User: The target is a pyridoxamine 5'-phosphate oxidase family protein from Kocuria, possibly one domain of it.

Target sequence: MTDQNPEPAAVLAAFVQRHPGGVLATHPAEGDFPEAAWVNLAVTGSGTIVFATDRRARKALNIGSRPEVSLVVVSGQGQEIQMEALARVLGGSEAEHAADALAIAHGESAEDPAYLCVVGLEPRWMRWVDVETSPPVMEENDL

Starting nanobody: DVQLQASGGGSVQAGGSLRLSCVASQNLFDLPVMGWYRQVPGSQRERVALIEDDKTAYAGSVEGRFTISRDNAKNSIYLQMNNLKPEDSAVYYCRADGDDIYWGQGTQVTVSS

This is the structural model for those sequences.
Amino acid sequence: MTDQNPEPAAVLAAFVQRHPGGVLATHPAEGDFPEAAWVNLAVTGSGTIVFATDRRARKALNIGSRPEVSLVVVSGQGQEIQMEALARVLGGSEAEHAADALAIAHGESAEDPAYLCVVGLEPRWMRWVDVETSPPVMEENDL
Amino acid sequence: DVQLQASGGGSVQAGGSLRLSCVASQNLFDLPVMGWYRQVPGSQRERVALIEDDKTAYAGSVEGRFTISRDNAKNSIYLQMNNLKPEDSAVYYCRADGDDIYWGQGTQVTVSS
């Protein structure tokens, strides 16, 4: 973190930019178990965290059924952000901004273009964890 | 409203080079992501190259041959196209991501074998 009093949303966005992937958990549209999957992440110019998926994938169907999701992003070096967010399928220019951000972060999508959708995350809560500090840090913020 | 003016298209033999330019009507600070797309008749526009600050992305078909660059002082981006192939023939469009998505007109590139 580079600022003495950074806004939590800015901390989240910067961390995702440095570590552009994480585990997304969604409510099952069918069945009983929480469902988790890796997603490649990007941050748009407006600060929105986004990922792309096939609209037929389980995570997309789950989000369509219920938009409450959680996400874990890790540095691999003892830092972690946990967050709760509302997921929203993006359209129009918002989806185009997100697709560009994802292309810059990860290159061309492997998904079939006919079924590609882009999802934006609206954070509602986050926890910052750093186990490499002394003492270790754990901070929570409503968003 | 943002206006984008693309230029630099033309005809060239395979293996040749062209440099496209795109001038924006406003400061590029407000247009963080810019790029080039191309379209052949009957197909959708395809992404060719994007630039955001010092980060770039390229279509696989042009990587290593095309270079996008940005000059904030001139409110411009450029596409240096080397080792052109007939399949690169298309109308090339400049695009900018600001508060909305903005498109330039087109500049024709024709590569003859």
């Amino acid at each position: 973190m580079t600022d003495q009093n950074p806004e939590p949303a800015a901390v989240l966005a910067a961390f995702v930019q440095r570590h552009p992937g994480g585990v997304l958990a969604t409510h099952p549209a069918e069945g009983d178990f929480p469902e988790a999957a890796w997603v490649n992440l990007a941050v748009t110019g407006s600060g929105t965290i986004v990922f792309a998926t096939d609209r037929r994938a389980r995570k997309a169907l789950n989000i369509g059924s219920r938009p409450e999701v959680s996400l874990v992003v890790v540095s691999g070096q003892g830092q972690e952000i946990q967050m709760e967010a509302l997921a929203r399928v993006l359209g129009g220019s918002e989806a185009e901004h997100a697709a560009d951000a994802l292309a810059i972060a990860h290159g061309e999508s492997a998904e079939d273009p006919a079924y590609l959708c882009v999802v934006g995350l609206e954070p509602r809560w986050m926890r910052w964890v750093d186990v490499e500090t002394s003492p270790p840090v754990m901070e929570e913020n409503d968003l | 409203d943002v206006q984008l003016q693309a230029s630099g298209g033309g005809s060239v033999q395979a293996g040749g080079s062209l440099r496209l330019s795109c001038v924006a009507s406003q400061n590029l600070f407000d247009l963080p992501v810019m790029g080039w797309y191309r379209q052949v008749p009957g197909s959708q526009r395809e992404r060719v190259a994007l630039i955001e600050d010092d980060k770039t992305a390229y279509a696989g078909s042009v990587e290593g041959r095309f270079t996008i660059s940005r000059d904030n002082a001139k409110n411009s981006i450029y596409l240096q196209m080397n080792n052109l192939k007939p399949e690169d023939s298309a109308v090339y469009y400049c695009r900018a991501d600001g508060d909305d998505i903005y498109w330039g007109q087109g500049t024709q590139v024709t590569v003859s074998s």

Where is the site?

Reply: It centres on the target's helical stretch from S93 to I104, with E108 in a nearby loop. All structures and binding effects here are calculated, with none measured. Numbering runs sequentially along each chain, without an antibody scheme.

The nanobody's R95 forms salt bridges with target E96 and D100, its R47 does so with D100 and E108, and its Y37 hydrogen-bonds to D100. CDR2 covers target A103 and I104, while CDR3 meets S93, E96 and H97. This is the initial working design, and each round is compared with the best so far.

User: What does D97E/I101Q do in CDR3?

Reply: It is predicted to weaken binding greatly. Binder D97 lies against target H97, close to the similarly charged D100, and binder I101 rests on S93, E96 and H97. The variant has no reliable pose. It keeps the negative charge and gives up a hydrophobic contact, but either edit could be responsible. Both are dropped.

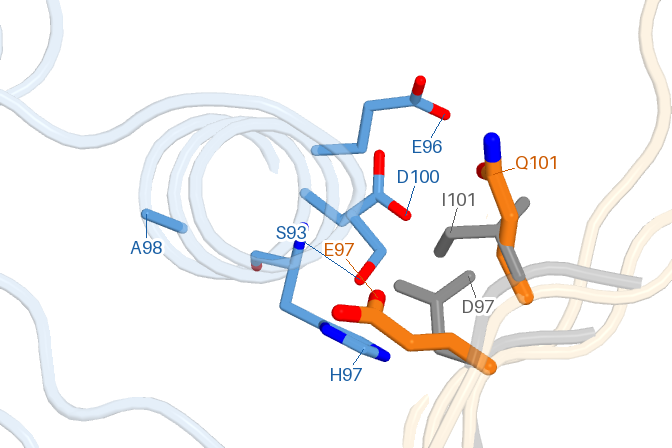
D97E/I101Q laid onto the earlier pose near target S93, E96, H97 and D100, with old side chains gray, new ones orange and target residues blue. These views use one predicted model apiece and draw its polar contacts as dashes; the description keeps to bonds found in a majority of the models.

User: And D97Y alone?

Reply: The modelled interaction gets much weaker. Tyrosine removes the like charge near target D100, yet no dependable placement emerges. Its ring may be too bulky beside target H97, and the edit is discarded.

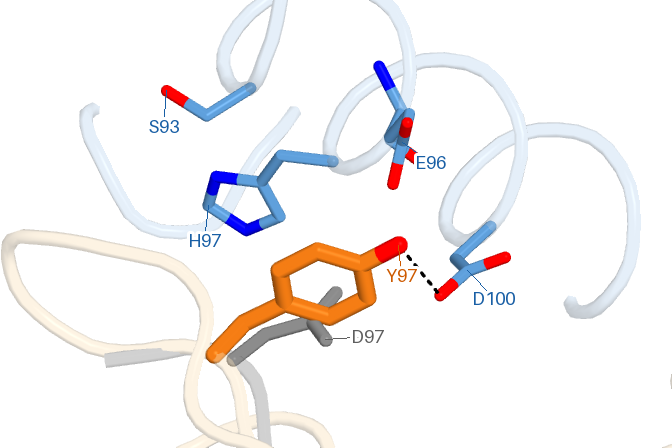
D97Y with target S93, E96, H97 and D100.

User: How about P32W/D97R?

Reply: This is expected to be a far weaker binder. P32, in CDR1, has no lasting target contact, and arginine at 97 could in principle complement target E96 and D100. With no credible pose, though, the two large replacements cannot be judged separately. Neither stays.

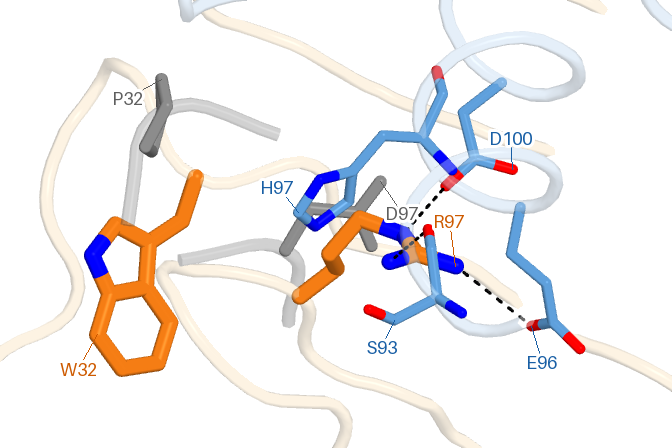
P32W/D97R near target S93, E96, H97 and D100.

User: What about P32D?

Reply: It is predicted to strengthen binding and enters the working design. Aspartate only grazes target G45, while binder V33 gains contact with target D100 and binder A57 loses I104. These contacts explain little, though replacing proline may let CDR1 settle differently.

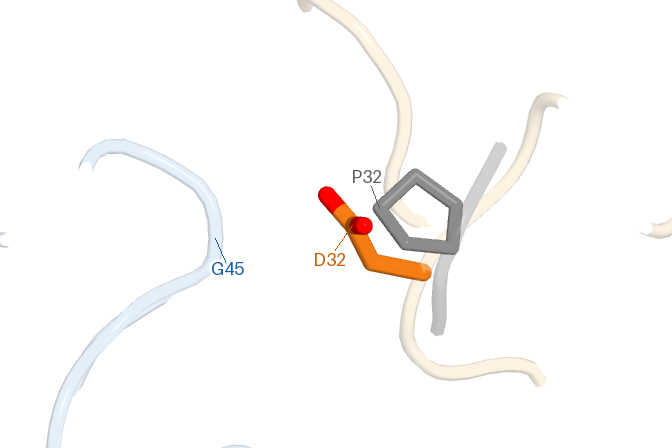
P32D beside target G45.

User: What happens with R95K/D97T?

Reply: The modelled interaction weakens sharply, so both are set aside. Binder R95 bridges target E96 and D100, and binder D97 touches H97 and D100, but the variant cannot be placed with confidence. Lysine may span two acids less well than arginine's broad guanidinium group, although threonine could also be at fault.

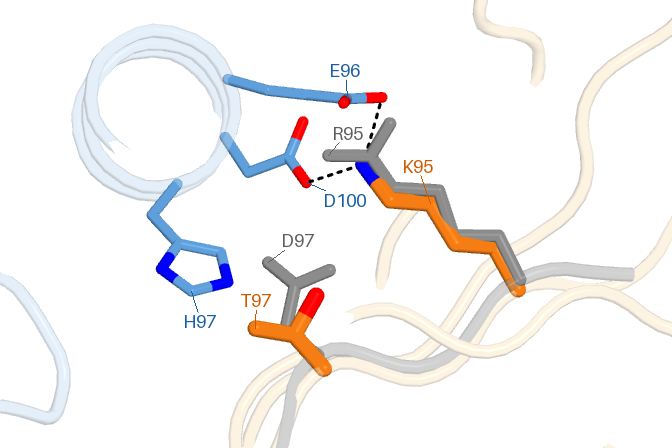
R95K/D97T with target E96, H97 and D100.

User: And V33S/D97L?

Reply: The pair is expected to give a stronger binder, and both are carried forward. In CDR1, V33 rests against target D100 and I104, whereas serine hydrogen-bonds to D100. Leucine at 97 lies against target E96 and H97, without aspartate's like charge near D100. A small donor and a flexible nonpolar side chain plausibly suit these spots, but neither earns sole credit.

Elsewhere, binder D32 now touches and hydrogen-bonds to target H97. Binder Y37 loses its hydrogen bond, R47 leaves target A103, and E52 shifts from target I104 toward the acidic D100.

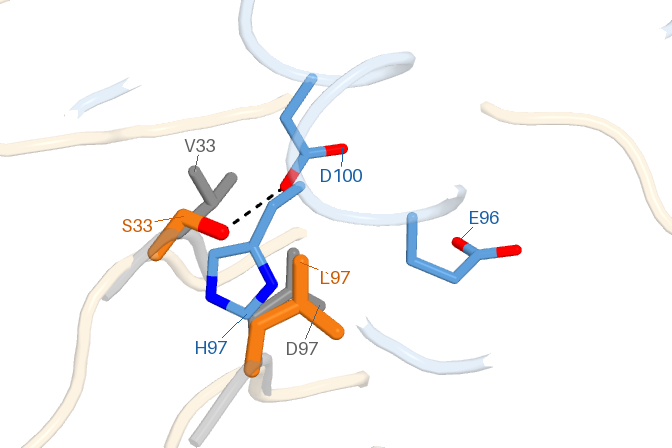
V33S/D97L near target E96, H97 and D100, with the old binder laid onto the new pose.

User: What does L50R/Y58N do in CDR2?

Reply: It is predicted to weaken binding severely. Binder L50 sits against target D100 and Y58 brushes target E108, while the variant has no trustworthy pose. Arginine might crowd a snug contact despite its complementary charge, but losing tyrosine may matter too. Both are dropped.

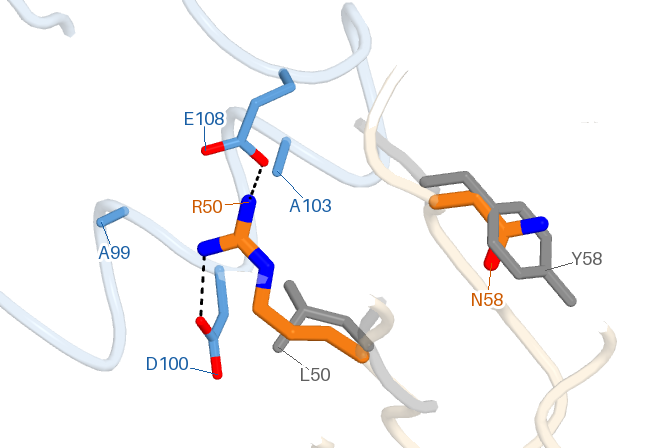
L50R/Y58N near target A99, D100, A103 and E108.

User: And T56S, in the same loop?

Reply: The modelled interaction is essentially unchanged. Both residues only skim target I104, so threonine's methyl group seems dispensable. Binder E52 regains contact with I104, without evident benefit. The working design keeps T56.

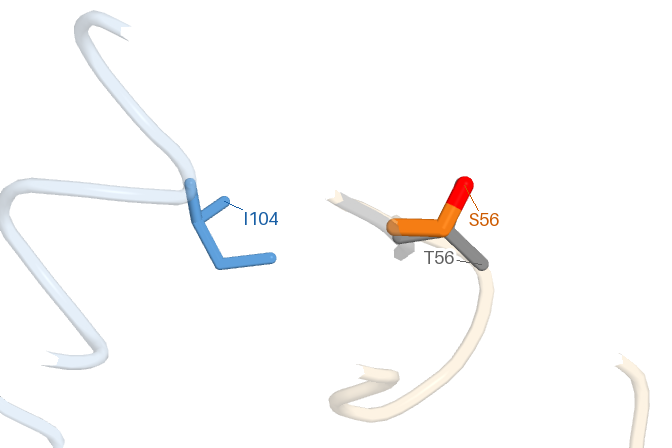
T56S beside target I104.

User: How does S33R fare?

Reply: It is expected to be a much weaker binder. Serine's hydrogen bond to target D100 gives way to no convincing pose at all. Both valine and serine are accommodated here, so arginine is probably too long, whatever its attraction to the acid. S33 stays.

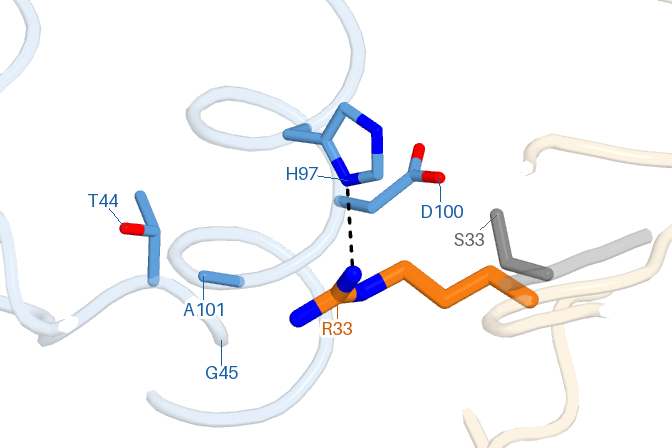
S33R among target T44, G45, H97, D100 and A101.

User: What about D99G in CDR3?

Reply: Predicted binding holds about level. Aspartate and glycine each make only glancing contact with target S93, suggesting this side chain adds little. The edit is not adopted.

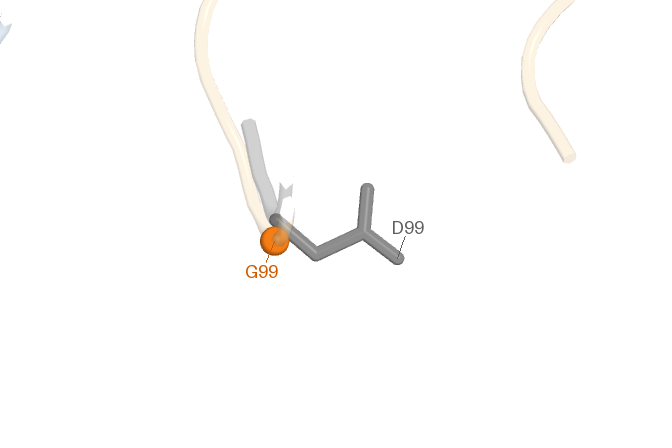
D99G, with no target residue close enough to be drawn.

User: And D32G?

Reply: The modelled interaction gets weaker, so D32 remains. Aspartate touches and hydrogen-bonds to target H97, whereas glycine makes no persistent contact. Binder R47 gains a salt bridge to target D100 and binder E52 no longer sits near that acid, yet neither compensates. Aspartate thus appears to offer more than the absence of proline.

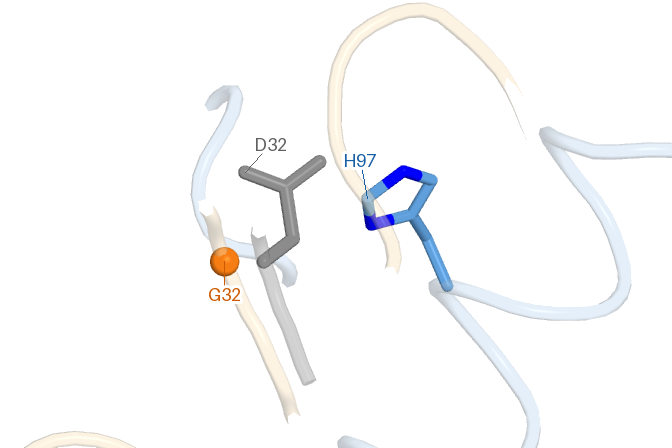
D32G beside target H97.

User: What comes of R95F/D100L in the nanobody's CDR3?

Reply: A large weakening of binding is predicted, with no reliable pose. Phenylalanine cannot make R95's salt bridges to target E96 and D100, while the binder's own D100 only brushes target S93. The lost bridges are the likelier cause, though this pair cannot prove it. Neither edit is kept.

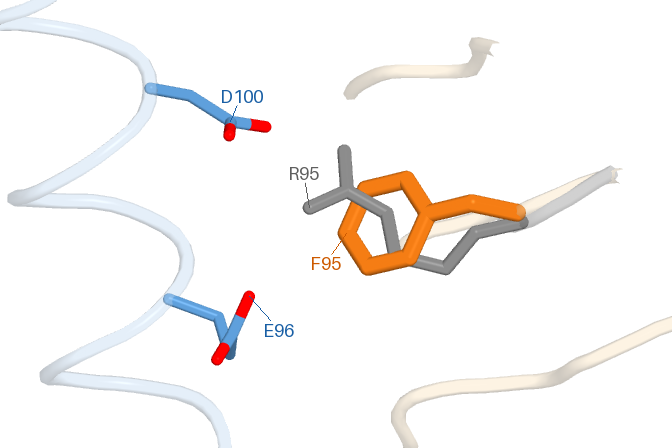
R95F laid onto the earlier pose beside target E96 and D100.

User: And E52L/G98S?

Reply: This is expected to be a stronger binder, and it becomes the working design. In CDR2, E52 holds a negative charge near target D100, whereas leucine lies against target I104, plausibly trading repulsion for hydrophobic contact. In CDR3, position 98 goes from grazing target H97 to forming a backbone hydrogen bond with it. This round cannot divide the credit.

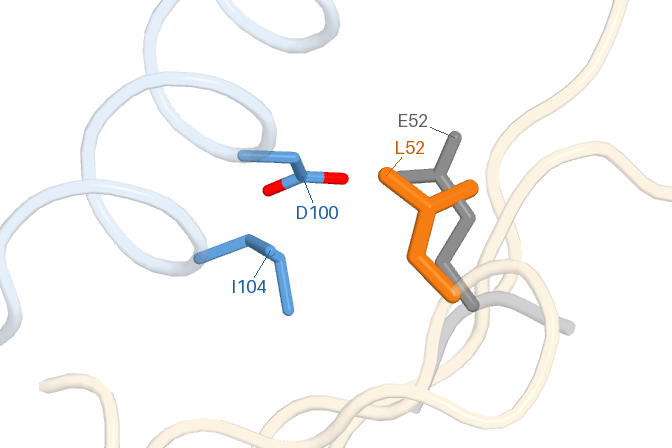
E52L with target D100 and I104.

User: What does D53G/S98G do?

Reply: It is predicted to weaken binding and is dropped. Position 53, in CDR2, has no stable target contact either way, and G98 keeps the backbone hydrogen bond to target H97. Binder S33 gains contact with target D100, but binder L50 loses I104, A57 loses A103, and framework G60 loses its backbone hydrogen bond to E108. Glycine at 53 may loosen CDR2.

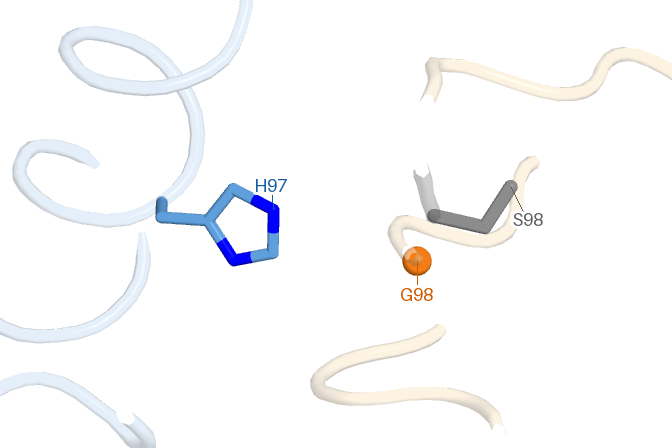
S98G beside target H97.

User: And L31F/S98G?

Reply: The modelled interaction stays about the same, and the working design stands. Neither residue at CDR1 position 31 engages the target steadily. G98 again keeps its bond to target H97, and binder L52 adds contact with target D100. Unless phenylalanine masks a loss, serine at 98 seems optional, pointing to E52L for the earlier gain and D53G for the previous round's decline.

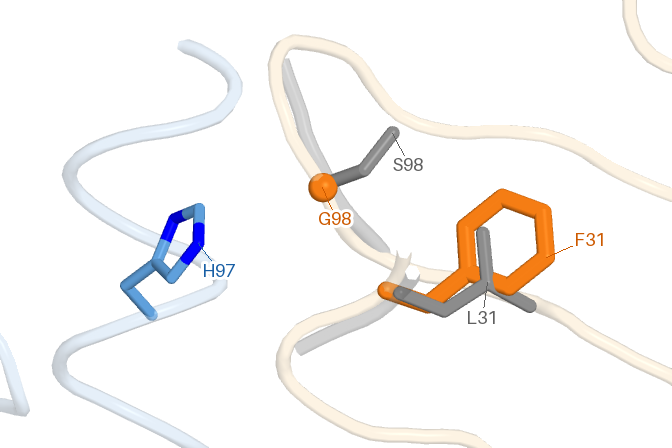
L31F/S98G with target H97.

User: How about L50W/A57R?

Reply: The result is expected to be a far weaker binder, so both are discarded. Binder L50 fits against target D100 and I104, and A57 against A103 and I104. No dependable pose survives enlarging both, perhaps because CDR2 has little spare room against the helix.

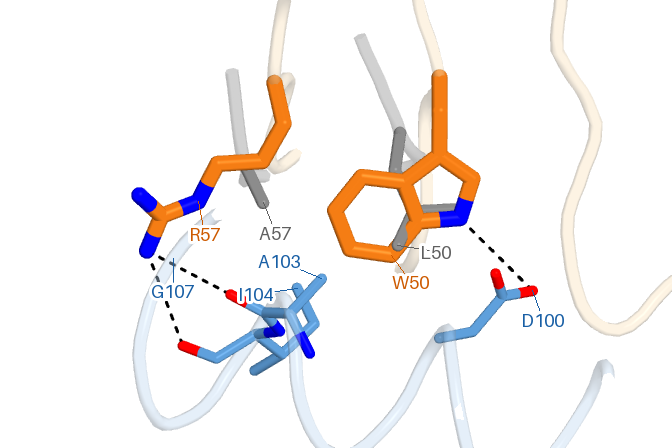
L50W/A57R near target D100, A103, I104 and G107.

User: What happens with L97D/I101Y?

Reply: The modelled interaction gets far weaker, and neither is retained. Binder L97 contacts target E96 and H97, and I101 contacts S93 and E96, but the variant's placement is uncertain. Aspartate returns a negative charge to an acidic surface. Since earlier designs hold a pose with it, tyrosine's bulk may also contribute.

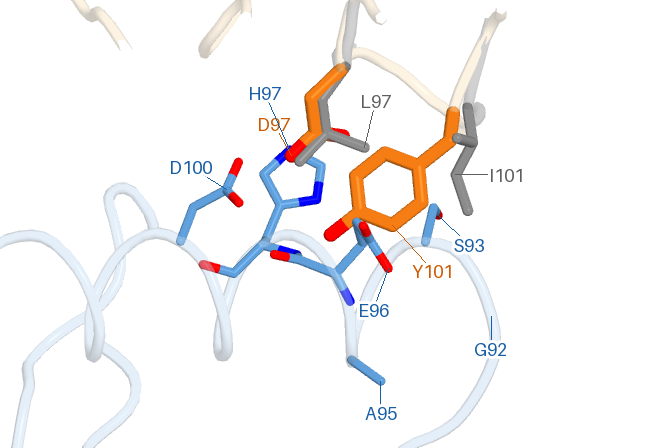
L97D/I101Y laid onto the earlier pose near target G92, S93, A95, E96, H97 and D100.

User: Which design is best overall?

Reply: The one carrying P32D/V33S/E52L/D97L/G98S. It is expected to be a far stronger binder than the starting nanobody, with moderate confidence in its interface.

Final sequence: DVQLQASGGGSVQAGGSLRLSCVASQNLFDLDSMGWYRQVPGSQRERVALILDDKTAYAGSVEGRFTISRDNAKNSIYLQMNNLKPEDSAVYYCRALSDDIYWGQGTQVTVSS

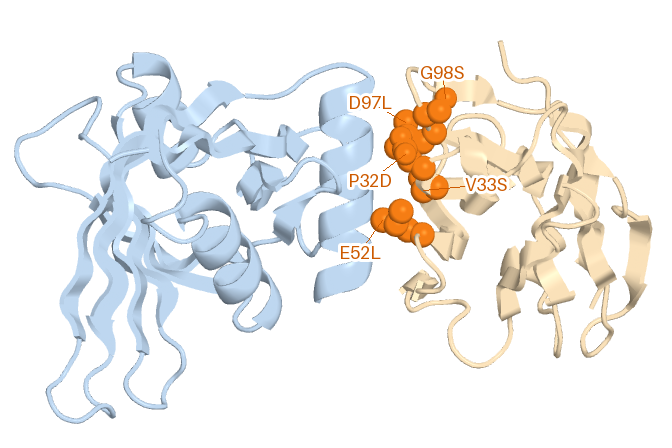
The final complex, with the target pale blue, the binder pale orange and side chains that differ from the start as orange spheres.

User: What does this target want from a binder?

Reply: The predictions favor arginine at binder position 95, bridging target E96 and D100, with a small hydrogen-bond donor at 33 also meeting D100. Around target H97, they favor aspartate at 32, leucine at 97 and a backbone hydrogen bond from 98, where serine or glycine seems to serve. Binder I101 covers target S93 and E96.

Toward target A103 and I104, they favor modest nonpolar side chains: binder L50, L52 and A57, with K55 also against I104 and G60 reaching E108 through its backbone. Binder positions 31, 56 and 99 tolerate the edits tried.

They disfavor arginine at 33, tyrosine at 97 and glycine at 32. Less certainly, because the evidence comes from paired edits, they argue against replacing R95 or I101, enlarging 50 and 57, glycine at 53, and acids at 52 or 97. Although this helix is acidic, every variant that introduces an arginine is predicted to bind much more weakly, so fit appears to matter as much as charge.